# Designing a minibinder against a cellobiose phosphotransferase IIB component

This site posed a mixed chemical problem: a binder had to cover aromatic and aliphatic surface while accommodating polar groups and charges of both signs. The target was the IIB component of a cellobiose phosphotransferase system from Bacillota.

Target sequence: MLKIVICCGAGMSSSFLAQRLQREVEKRGLQDEINVDFYPLEAAGVANAKEKLENYDVAMCCPHLKIEVNQISKMFPDLKCALYIMPPKMYGTLYFDEVIQDAKDVKEAFDKTHMIPFHFPGEENPLMIRRCEAYRNRHQHKYD

Starting design: NQNKKLAKELAIILGFAVEMGDEEAAKEKDSKKILRTINSYKNRIEKAIKKQTSKSLKEAKKLIDELFIYMQKNIDFSQ

This is the structural model for those sequences.
């Protein structure tokens, strides 16, 4: 079971995105493999983040919370949940196959490196990254 | 300073939101209404970013959140 949490500013935005992804999980019959939940990171505050986030494998964070994600990384450098800032186009388009593939690859790499916040090679600033594809698919350009 | 850095980051995110919103909205049945709404959000967010105060930048983050939700509700990105 891969446990994903969607982290945006408000509960309404986080829950909307998480519910959209979870409905697709159910439509595809993947409920035993993937669970998508939400945590309204800005509204809930960064101080409480460790206890909630450590229930999940990967936090898929919206790009306008980059400052908050960096604050959590400094407060909890040993956090057992991967913190991943989605590229803006990935966040906005939210293609199921691409988002889920990135979540899987982030979890695998985080378990080996414990990099926090996590980024793929060459993606040190997620706001400079233009892909909506998963990192492994970044050269396909199929959504250009 | 932190406000200047945040303003630059939000401007970048807004650029991505407007670009993908405009490109995909043209494919929708109600494209004129959607494009008009995106432009309204863009103008409001740009004004808030330009003011570059802590209060105005918090408002810009809220409006960016609303813009992305609006686009998710009104644009079909799955093709």
């Amino acid at each position: 079971m891969l446990k994903i949490v969607i982290c945006c500013g408000a509960g309404m935005s986080s829950s909307f995105l998480a519910q959209r992804l979870q409905r697709e999980v159910e439509k595809r019959g993947l409920q035993d493999e993937i669970n998508v939940d939400f945590y309204p990171l800005e509204a809930a505050g960064v101080a409480n983040a460790k206890e909630k986030l450590e229930n999940y494998d990967v936090a898929m964070c919206c790009p306008h919370l980059k400052i908050e994600v960096n604050q959590i990384s400094k407060m909890f450098p040993d956090l057992k949940c991967a913190l991943y800032i989605m590229p803006p186009k990935m966040y906005g388009t939210l293609y199921f196959d691409e988002v889920i593939q990135d979540a899987k690859d982030v979890k695998e790499a985080f378990d080996k490196t414990h990099m926090i916040p996590f980024h793929f090679p060459g993606e040190e600033n997620p706001l400079m990254i233009r892909r909506c594809e998963a990192y492994r698919n970044r050269h396909q350009h199929k959504y250009d | 300073n932190q406000n200047k850095k945040l303003a630059k980051e939000l401007a970048i995110i807004l650029g991505f939101a407007v670009e993908m919103g405009d490109e995909e909205a043209a494919k929708e049945k109600d494209s004129k209404k959607i494009l008009r709404t995106i432009n309204s959000y863009k103008n409001r967010i740009e004004k808030a970013i330009k003011k570059q105060t802590s209060k105005s930048l918090k408002e810009a983050k809220k409006l960016i959140d609303e813009l992305f939700i609006y686009m998710q509700k009104n644009i079909d990105f799955s093709q």

The 79-residue minibinder met the target mainly through its first and third helices. Each round made replacements in the parent, the best design up to that point. All structures and effects on binding were computed predictions, not measurements.

## Round 1: histidine in place of Lys61

The modeled complex suggested that histidine in place of Lys61 greatly loosened binding, and the parent stayed. On the binder's third helix, lysine had formed salt bridges with the target's Glu42 and Glu68. Shorter and mostly uncharged, histidine would probably serve that pair poorly, although the variant could not be positioned reliably.

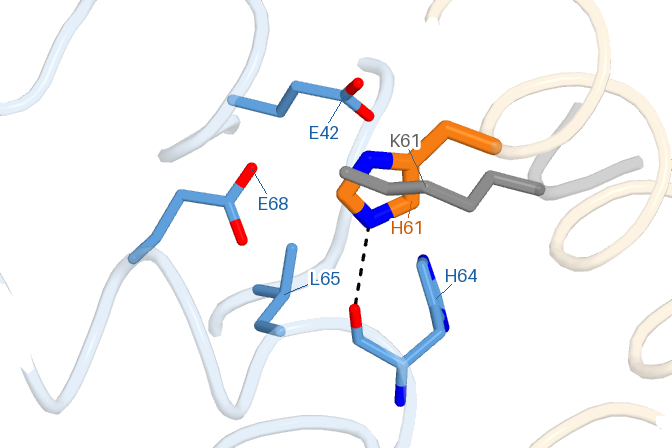
Histidine in place of Lys61 near target Glu42, His64 and Glu68, with the old side chain gray, the new one orange and target residues blue. In every panel, a dashed line is a polar contact in that particular model; some don't hold up in repeat predictions, and the text doesn't count them.

## Round 2: methionine in place of Leu6 and Phe68

Methionine in place of both Leu6 and Phe68 rendered the binder far less potent in the prediction, and neither was kept. Position 6, on the first helix, still touched target Ile67, and position 68, on the third, still met target Tyr91 and Gly92. The binder's Ile64, however, lost target His64. A flexible chain may have substituted poorly for the flat ring, but the replacements were not tested separately.

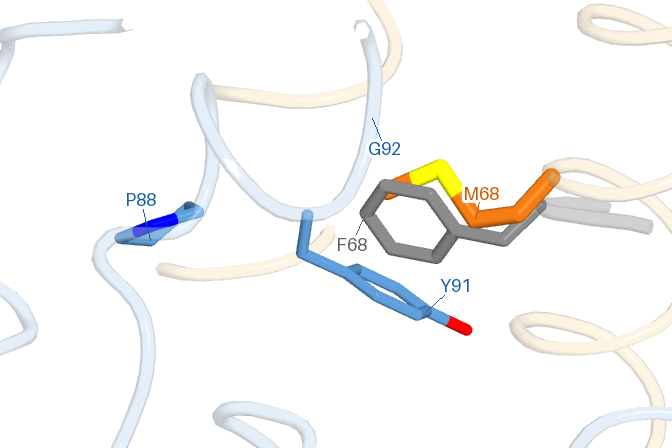
Methionine in place of Phe68, with target Pro88, Tyr91 and Gly92.

## Round 3: aspartate in place of Glu9, leucine in place of Ile69

Aspartate in place of Glu9 with leucine in place of Ile69 was a probable improvement, and this variant became the parent. On the first helix, Asp9 preserved the salt bridge to target Lys66 and the contact with Leu127. On the third, Leu69 retained target Ser13 and Phe16 but gave up Leu17. Leucine generally suits helices better than isoleucine, yet the contacts did not explain the gain or show which replacement supplied it.

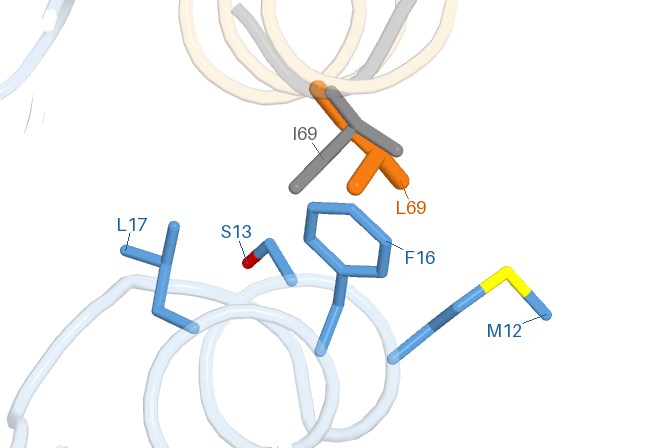
Leucine in place of Ile69, with target Met12, Ser13, Phe16 and Leu17.

## Round 4: tryptophan in place of Phe16

With tryptophan in place of the binder's Phe16, predicted binding was much as before, so the parent stood. Both rings rested against target Pro88 and Arg130 from the first helix. Tryptophan added a hydrogen bond to the backbone of target Leu127, evidently without net benefit.

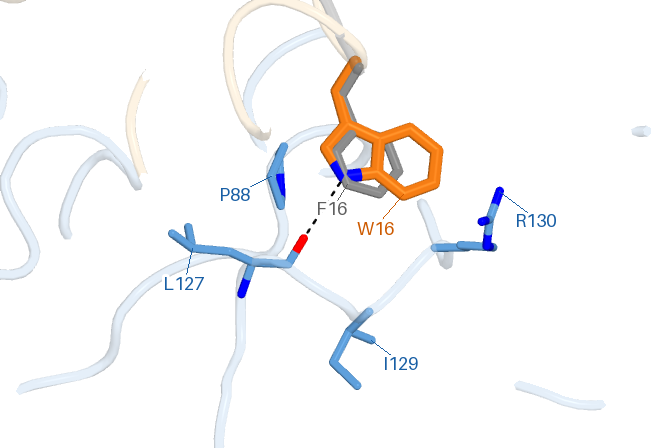
Tryptophan in place of binder Phe16, with target Pro88, Leu127, Ile129 and Arg130.

## Round 5: glutamate in place of Lys61

Set against the parent, the variant with glutamate in place of Lys61 was predicted to bind far worse and was dropped. The salt bridges to target Glu42 and Glu68 gave way to a cluster of like charges, which probably repelled one another. The binder's Lys58 picked up a bridge to Glu42, but this did not make up the loss.

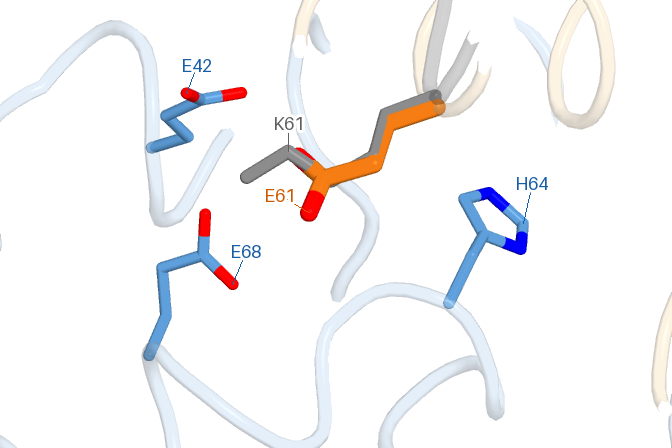
Glutamate in place of Lys61, with target Glu42, His64 and Glu68.

## Round 6: tryptophan in place of Phe68, tyrosine in place of Lys73

Modeling suggested that tryptophan in place of Phe68 with tyrosine in place of Lys73 loosened binding sharply, and both were discarded. These third-helix positions kept their target partners, Tyr91 and Gly92 for the former and Phe16 for the latter. Nearby, the binder's Gln72 lost a hydrogen bond to the Tyr91 backbone, and its Phe77 left target Tyr95. The added bulk may have shifted this end of the interface.

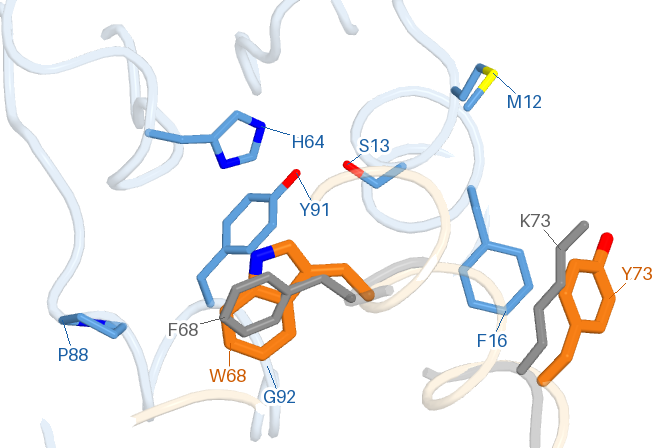
Tryptophan in place of Phe68 and tyrosine in place of Lys73, with target residues including Phe16, Tyr91 and Gly92.

## Round 7: lysine in place of Phe68, valine in place of Leu69

Lysine in place of Phe68 with valine in place of Leu69 lowered the binder's expected potency, and the parent remained. Lys68 kept target Tyr91 and Gly92, added hydrogen bonds to their backbones and reached Leu17. Val69 touched target Ser13 and Phe16, as leucine had. The cost of sheltering a charge from water, or valine's smaller size, may have outweighed the new bonds.

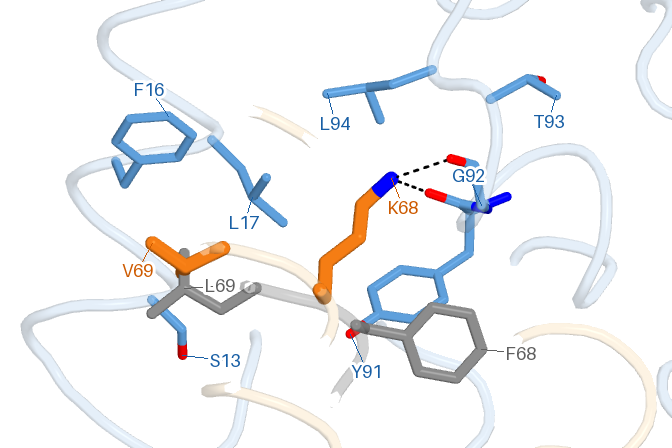
Lysine in place of Phe68 and valine in place of Leu69, with target residues including Ser13, Phe16, Leu17, Tyr91 and Gly92.

## Round 8: valine in place of Ile64, threonine in place of Phe77

Valine in place of Ile64 with threonine in place of Phe77 was a probable wash and was not carried forward. Val64 still met target His64 from the third helix. In the binder's terminal loop, Thr77 stayed against target Thr93 and Tyr95, exchanging a backbone hydrogen bond to Tyr95 for bonds to the backbones of Thr93 and Leu94. These polar contacts may have compensated for the missing ring.

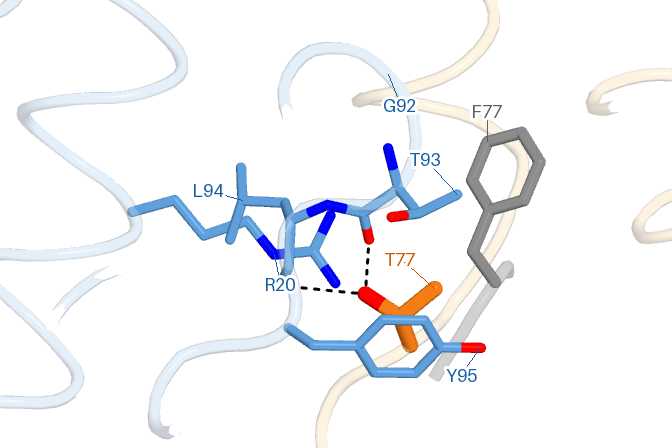
Threonine in place of Phe77, with target residues including Thr93, Leu94 and Tyr95.

## Round 9: glutamate in place of Ile12, tyrosine in place of Ser78

Once glutamate stood in place of Ile12 and tyrosine in place of Ser78, the binder was predicted to hold much more loosely, and the parent was retained. On the first helix, Ile12 had lain against target Leu127, whereas glutamate only grazed Leu127 and Met128. In the loop, Tyr78 made fuller contact with target Tyr95 than serine had. Putting a charge beside nonpolar side chains was a plausible cause, though not an isolated one.

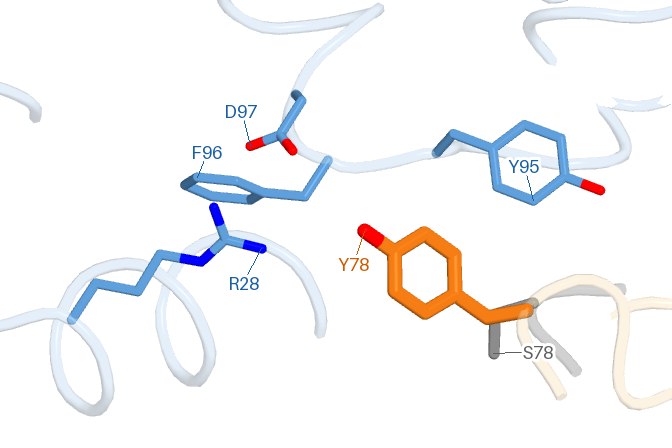
Tyrosine in place of Ser78, with target Arg28, Tyr95, Phe96 and Asp97.

## Round 10: lysine in place of Asp9

The variant with lysine in place of Asp9 was far inferior to the parent in computed binding and was set aside. It still touched target Leu127, but the salt bridge to Lys66 disappeared, as did the contact between binder Ile12 and Leu127. The target's lysine apparently called for an acidic partner.

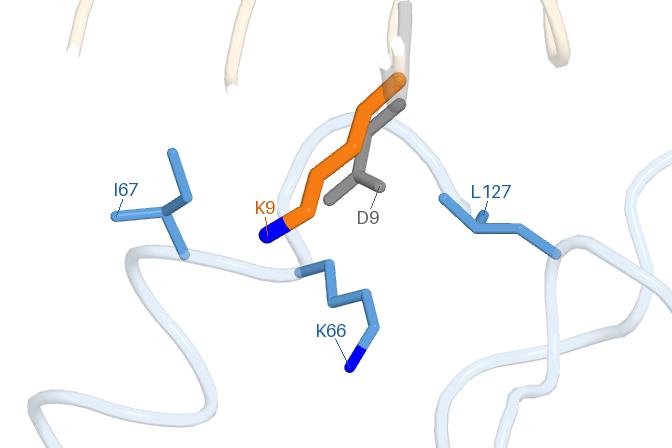
Lysine in place of Asp9, with target Lys66, Ile67 and Leu127.

## Round 11: glutamate in place of Asp9, tyrosine in place of Phe16

The model suggested that glutamate in place of Asp9 with tyrosine in place of the binder's Phe16 left binding about unchanged, and the parent stayed. Glu9 maintained the bridge to target Lys66. Tyr16 kept target Pro88 and Arg130, reached Lys89 and formed a hydrogen bond to the Leu127 backbone. As with tryptophan, that bond came with no overall gain.

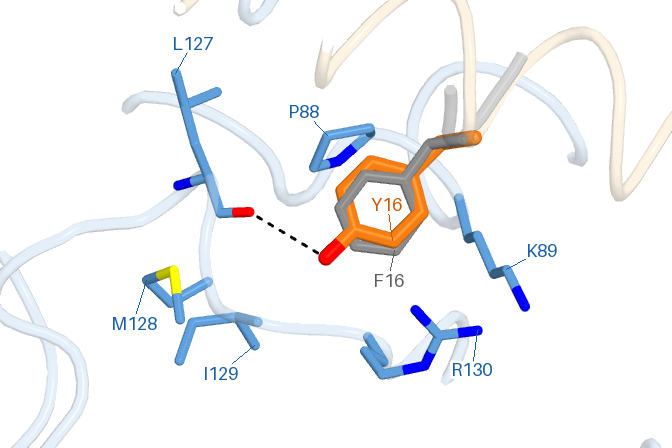
Tyrosine in place of binder Phe16, with target residues including Pro88, Lys89, Leu127 and Arg130.

## Round 12: serine in place of Lys61

Serine in place of Lys61 made the binder much less potent by prediction and was not kept. It only brushed target His64, leaving Glu42 and Glu68 without their bridges. Because a small neutral residue also fared badly, the positive charge itself seemed to matter, beyond simply avoiding repulsion.

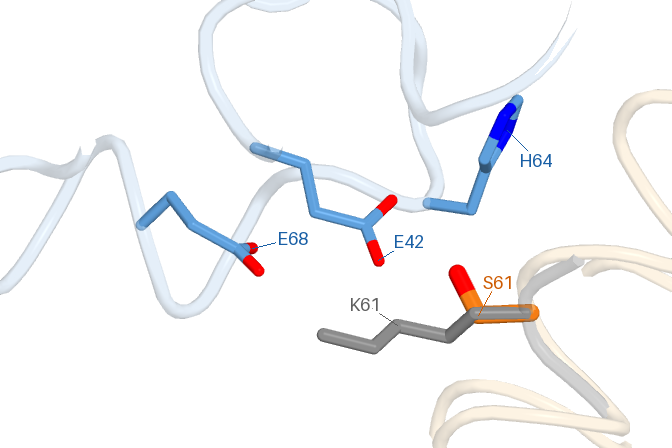
Serine in place of Lys61, with target Glu42, His64 and Glu68.

## Round 13: arginine in place of Leu69

Arginine in place of Leu69 was a probable impairment, leaving the parent unchanged. It kept target Ser13 but traded Phe16 for Met12. With no salt bridge to gain there, a charged side chain presumably suited this largely nonpolar patch less well than leucine.

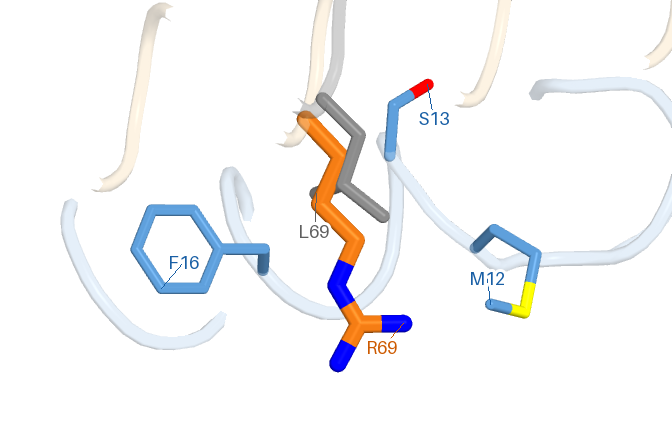
Arginine in place of Leu69, with target Met12, Ser13 and Phe16.

## Round 14: glutamine in place of Leu69

With glutamine in place of Leu69, the binder was expected to bind more loosely, so leucine stayed. Glutamine retained target Ser13 and Phe16, and added both contact with Met12 and a hydrogen bond to its backbone. Together with the arginine result, this suggested that nonpolar character mattered more here than additional contacts.

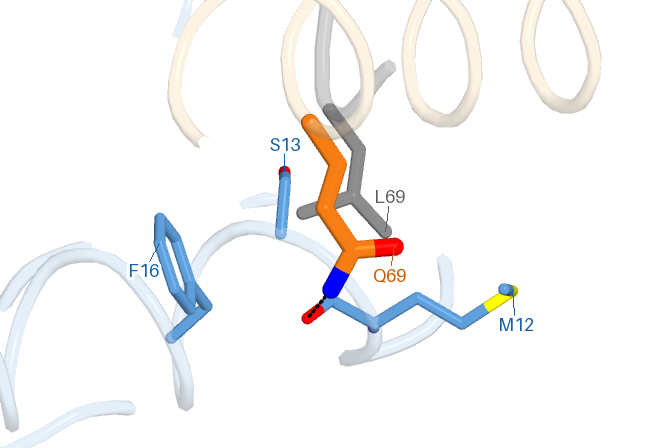
Glutamine in place of Leu69, with target Met12, Ser13 and Phe16.

## Round 15: leucine in place of Ile13, alanine in place of Leu69

Compared with the parent, leucine in place of Ile13 with alanine in place of Leu69 gave inferior predicted binding, and neither was adopted. On the first helix, Leu13 kept target Pro63 and His64 but exchanged Leu127 for Pro88. Ala69 reached only target Ser13, losing Phe16. Either loss of nonpolar contact could have been responsible.

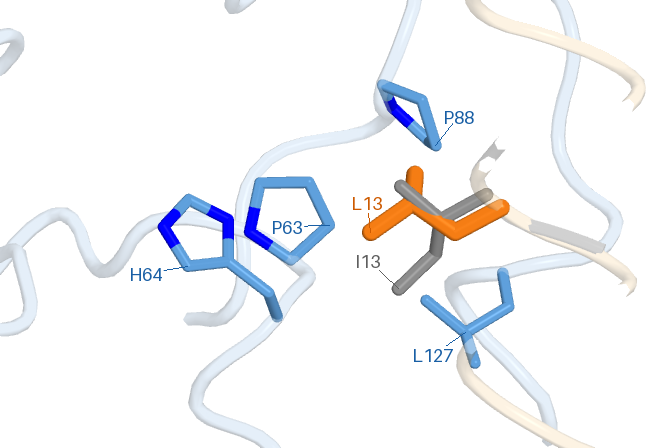
Leucine in place of Ile13, with target Pro63, His64, Pro88 and Leu127.

## Round 16: isoleucine in place of Gln72, tryptophan in place of Lys73

The modeled complex suggested that isoleucine in place of Gln72 with tryptophan in place of Lys73 greatly weakened binding, and the pair was dropped. On the third helix, Gln72 had touched target Leu17 and made hydrogen bonds with Arg20 and the Tyr91 backbone. Isoleucine lay against target Phe16 and Leu17 without those bonds, while Trp73 met Phe16 as lysine had. Lost polar contacts or added bulk may have been at fault.

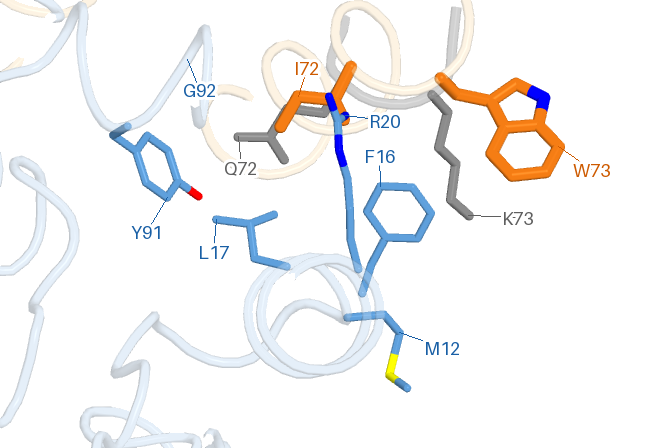
Isoleucine in place of Gln72 and tryptophan in place of Lys73, with target residues including Phe16, Leu17, Arg20 and Tyr91.

## Round 17: leucine in place of Phe16

Leucine in place of the binder's Phe16 raised its predicted potency, and this variant became the parent. Leucine kept the ring's target partners, Pro88 and Arg130. The binder's Glu19 moved its salt bridge from target Arg130 to Lys89, and its Asp65 gained contact with target Cys8 and a hydrogen bond to the Ser13 backbone. The smaller side chain may have let the binder seat better, though similar shifts had appeared in variants that did not improve.

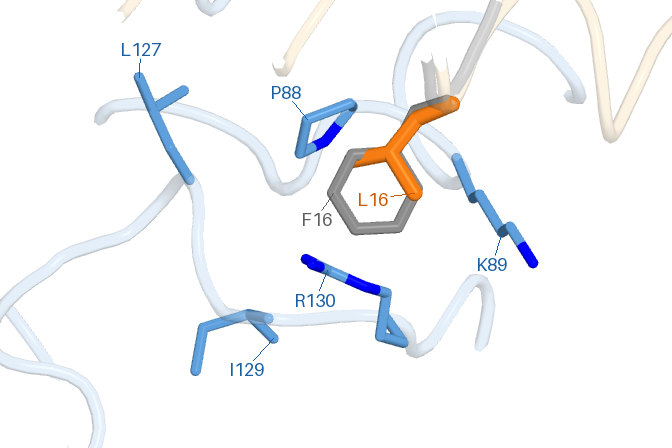
Leucine in place of binder Phe16, with target residues including Pro88, Lys89 and Arg130.

## Round 18: glutamate in place of Leu6

Glutamate in place of Leu6 was a probable wash, and the parent was kept. Like leucine, it touched target Ile67, but it also brought a negative charge near target Glu68. The contacts did not explain why this was tolerated.

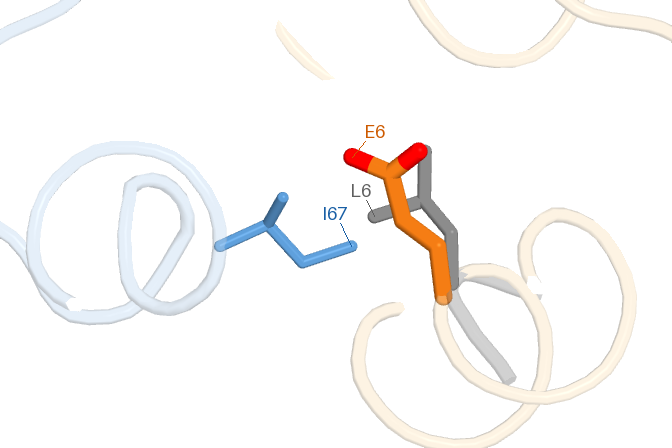
Glutamate in place of Leu6, with target Ile67.

## The final design

The best design came from round 17 and carried aspartate in place of Glu9, leucine in place of Phe16 and leucine in place of Ile69. It was predicted to bind far better than the starting design, with a confidently modeled interface.

Final sequence: NQNKKLAKDLAIILGLAVEMGDEEAAKEKDSKKILRTINSYKNRIEKAIKKQTSKSLKEAKKLIDELFLYMQKNIDFSQ

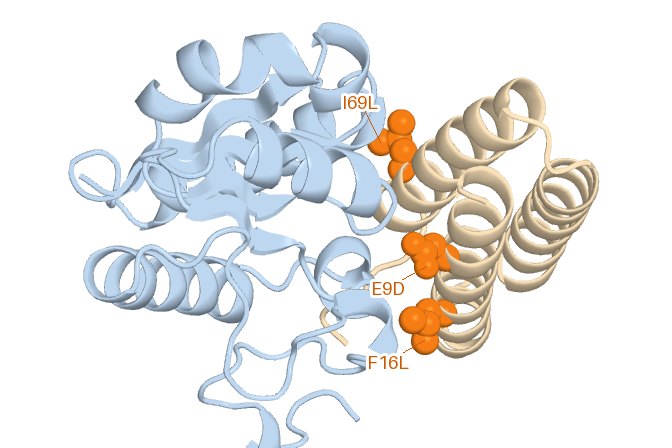
The final complex, with the target pale blue, the binder pale orange and the side chains that differ from the start as orange spheres.

## What this target wanted from a binder

The predictions most clearly favored complementary charges: lysine at binder position 61, facing target Glu42 and Glu68, and an acid at position 9, facing target Lys66. Reversing either charge, or putting histidine or serine at 61, was heavily penalized.

They also favored medium-sized nonpolar side chains. Leucine at binder position 16, against target Pro88 and Arg130, did better than phenylalanine, while larger rings offered nothing extra. Leucine at 69, against target Ser13 and Phe16, outperformed arginine and glutamine.

The binder's Ile12, Ile13, Phe68, Gln72 and Lys73 appeared worth preserving, though they were changed only in paired replacements. Its Leu10, Met20 and hydrogen-bonding Asp65 also contributed contacts but went untested. Position 6 tolerated glutamate, and positions 64 and 77 jointly accepted smaller residues. Overall, the predictions argued against adding large aromatics at 68 and 73, and against giving up nonpolar packing at 68 and 69 for extra hydrogen bonds.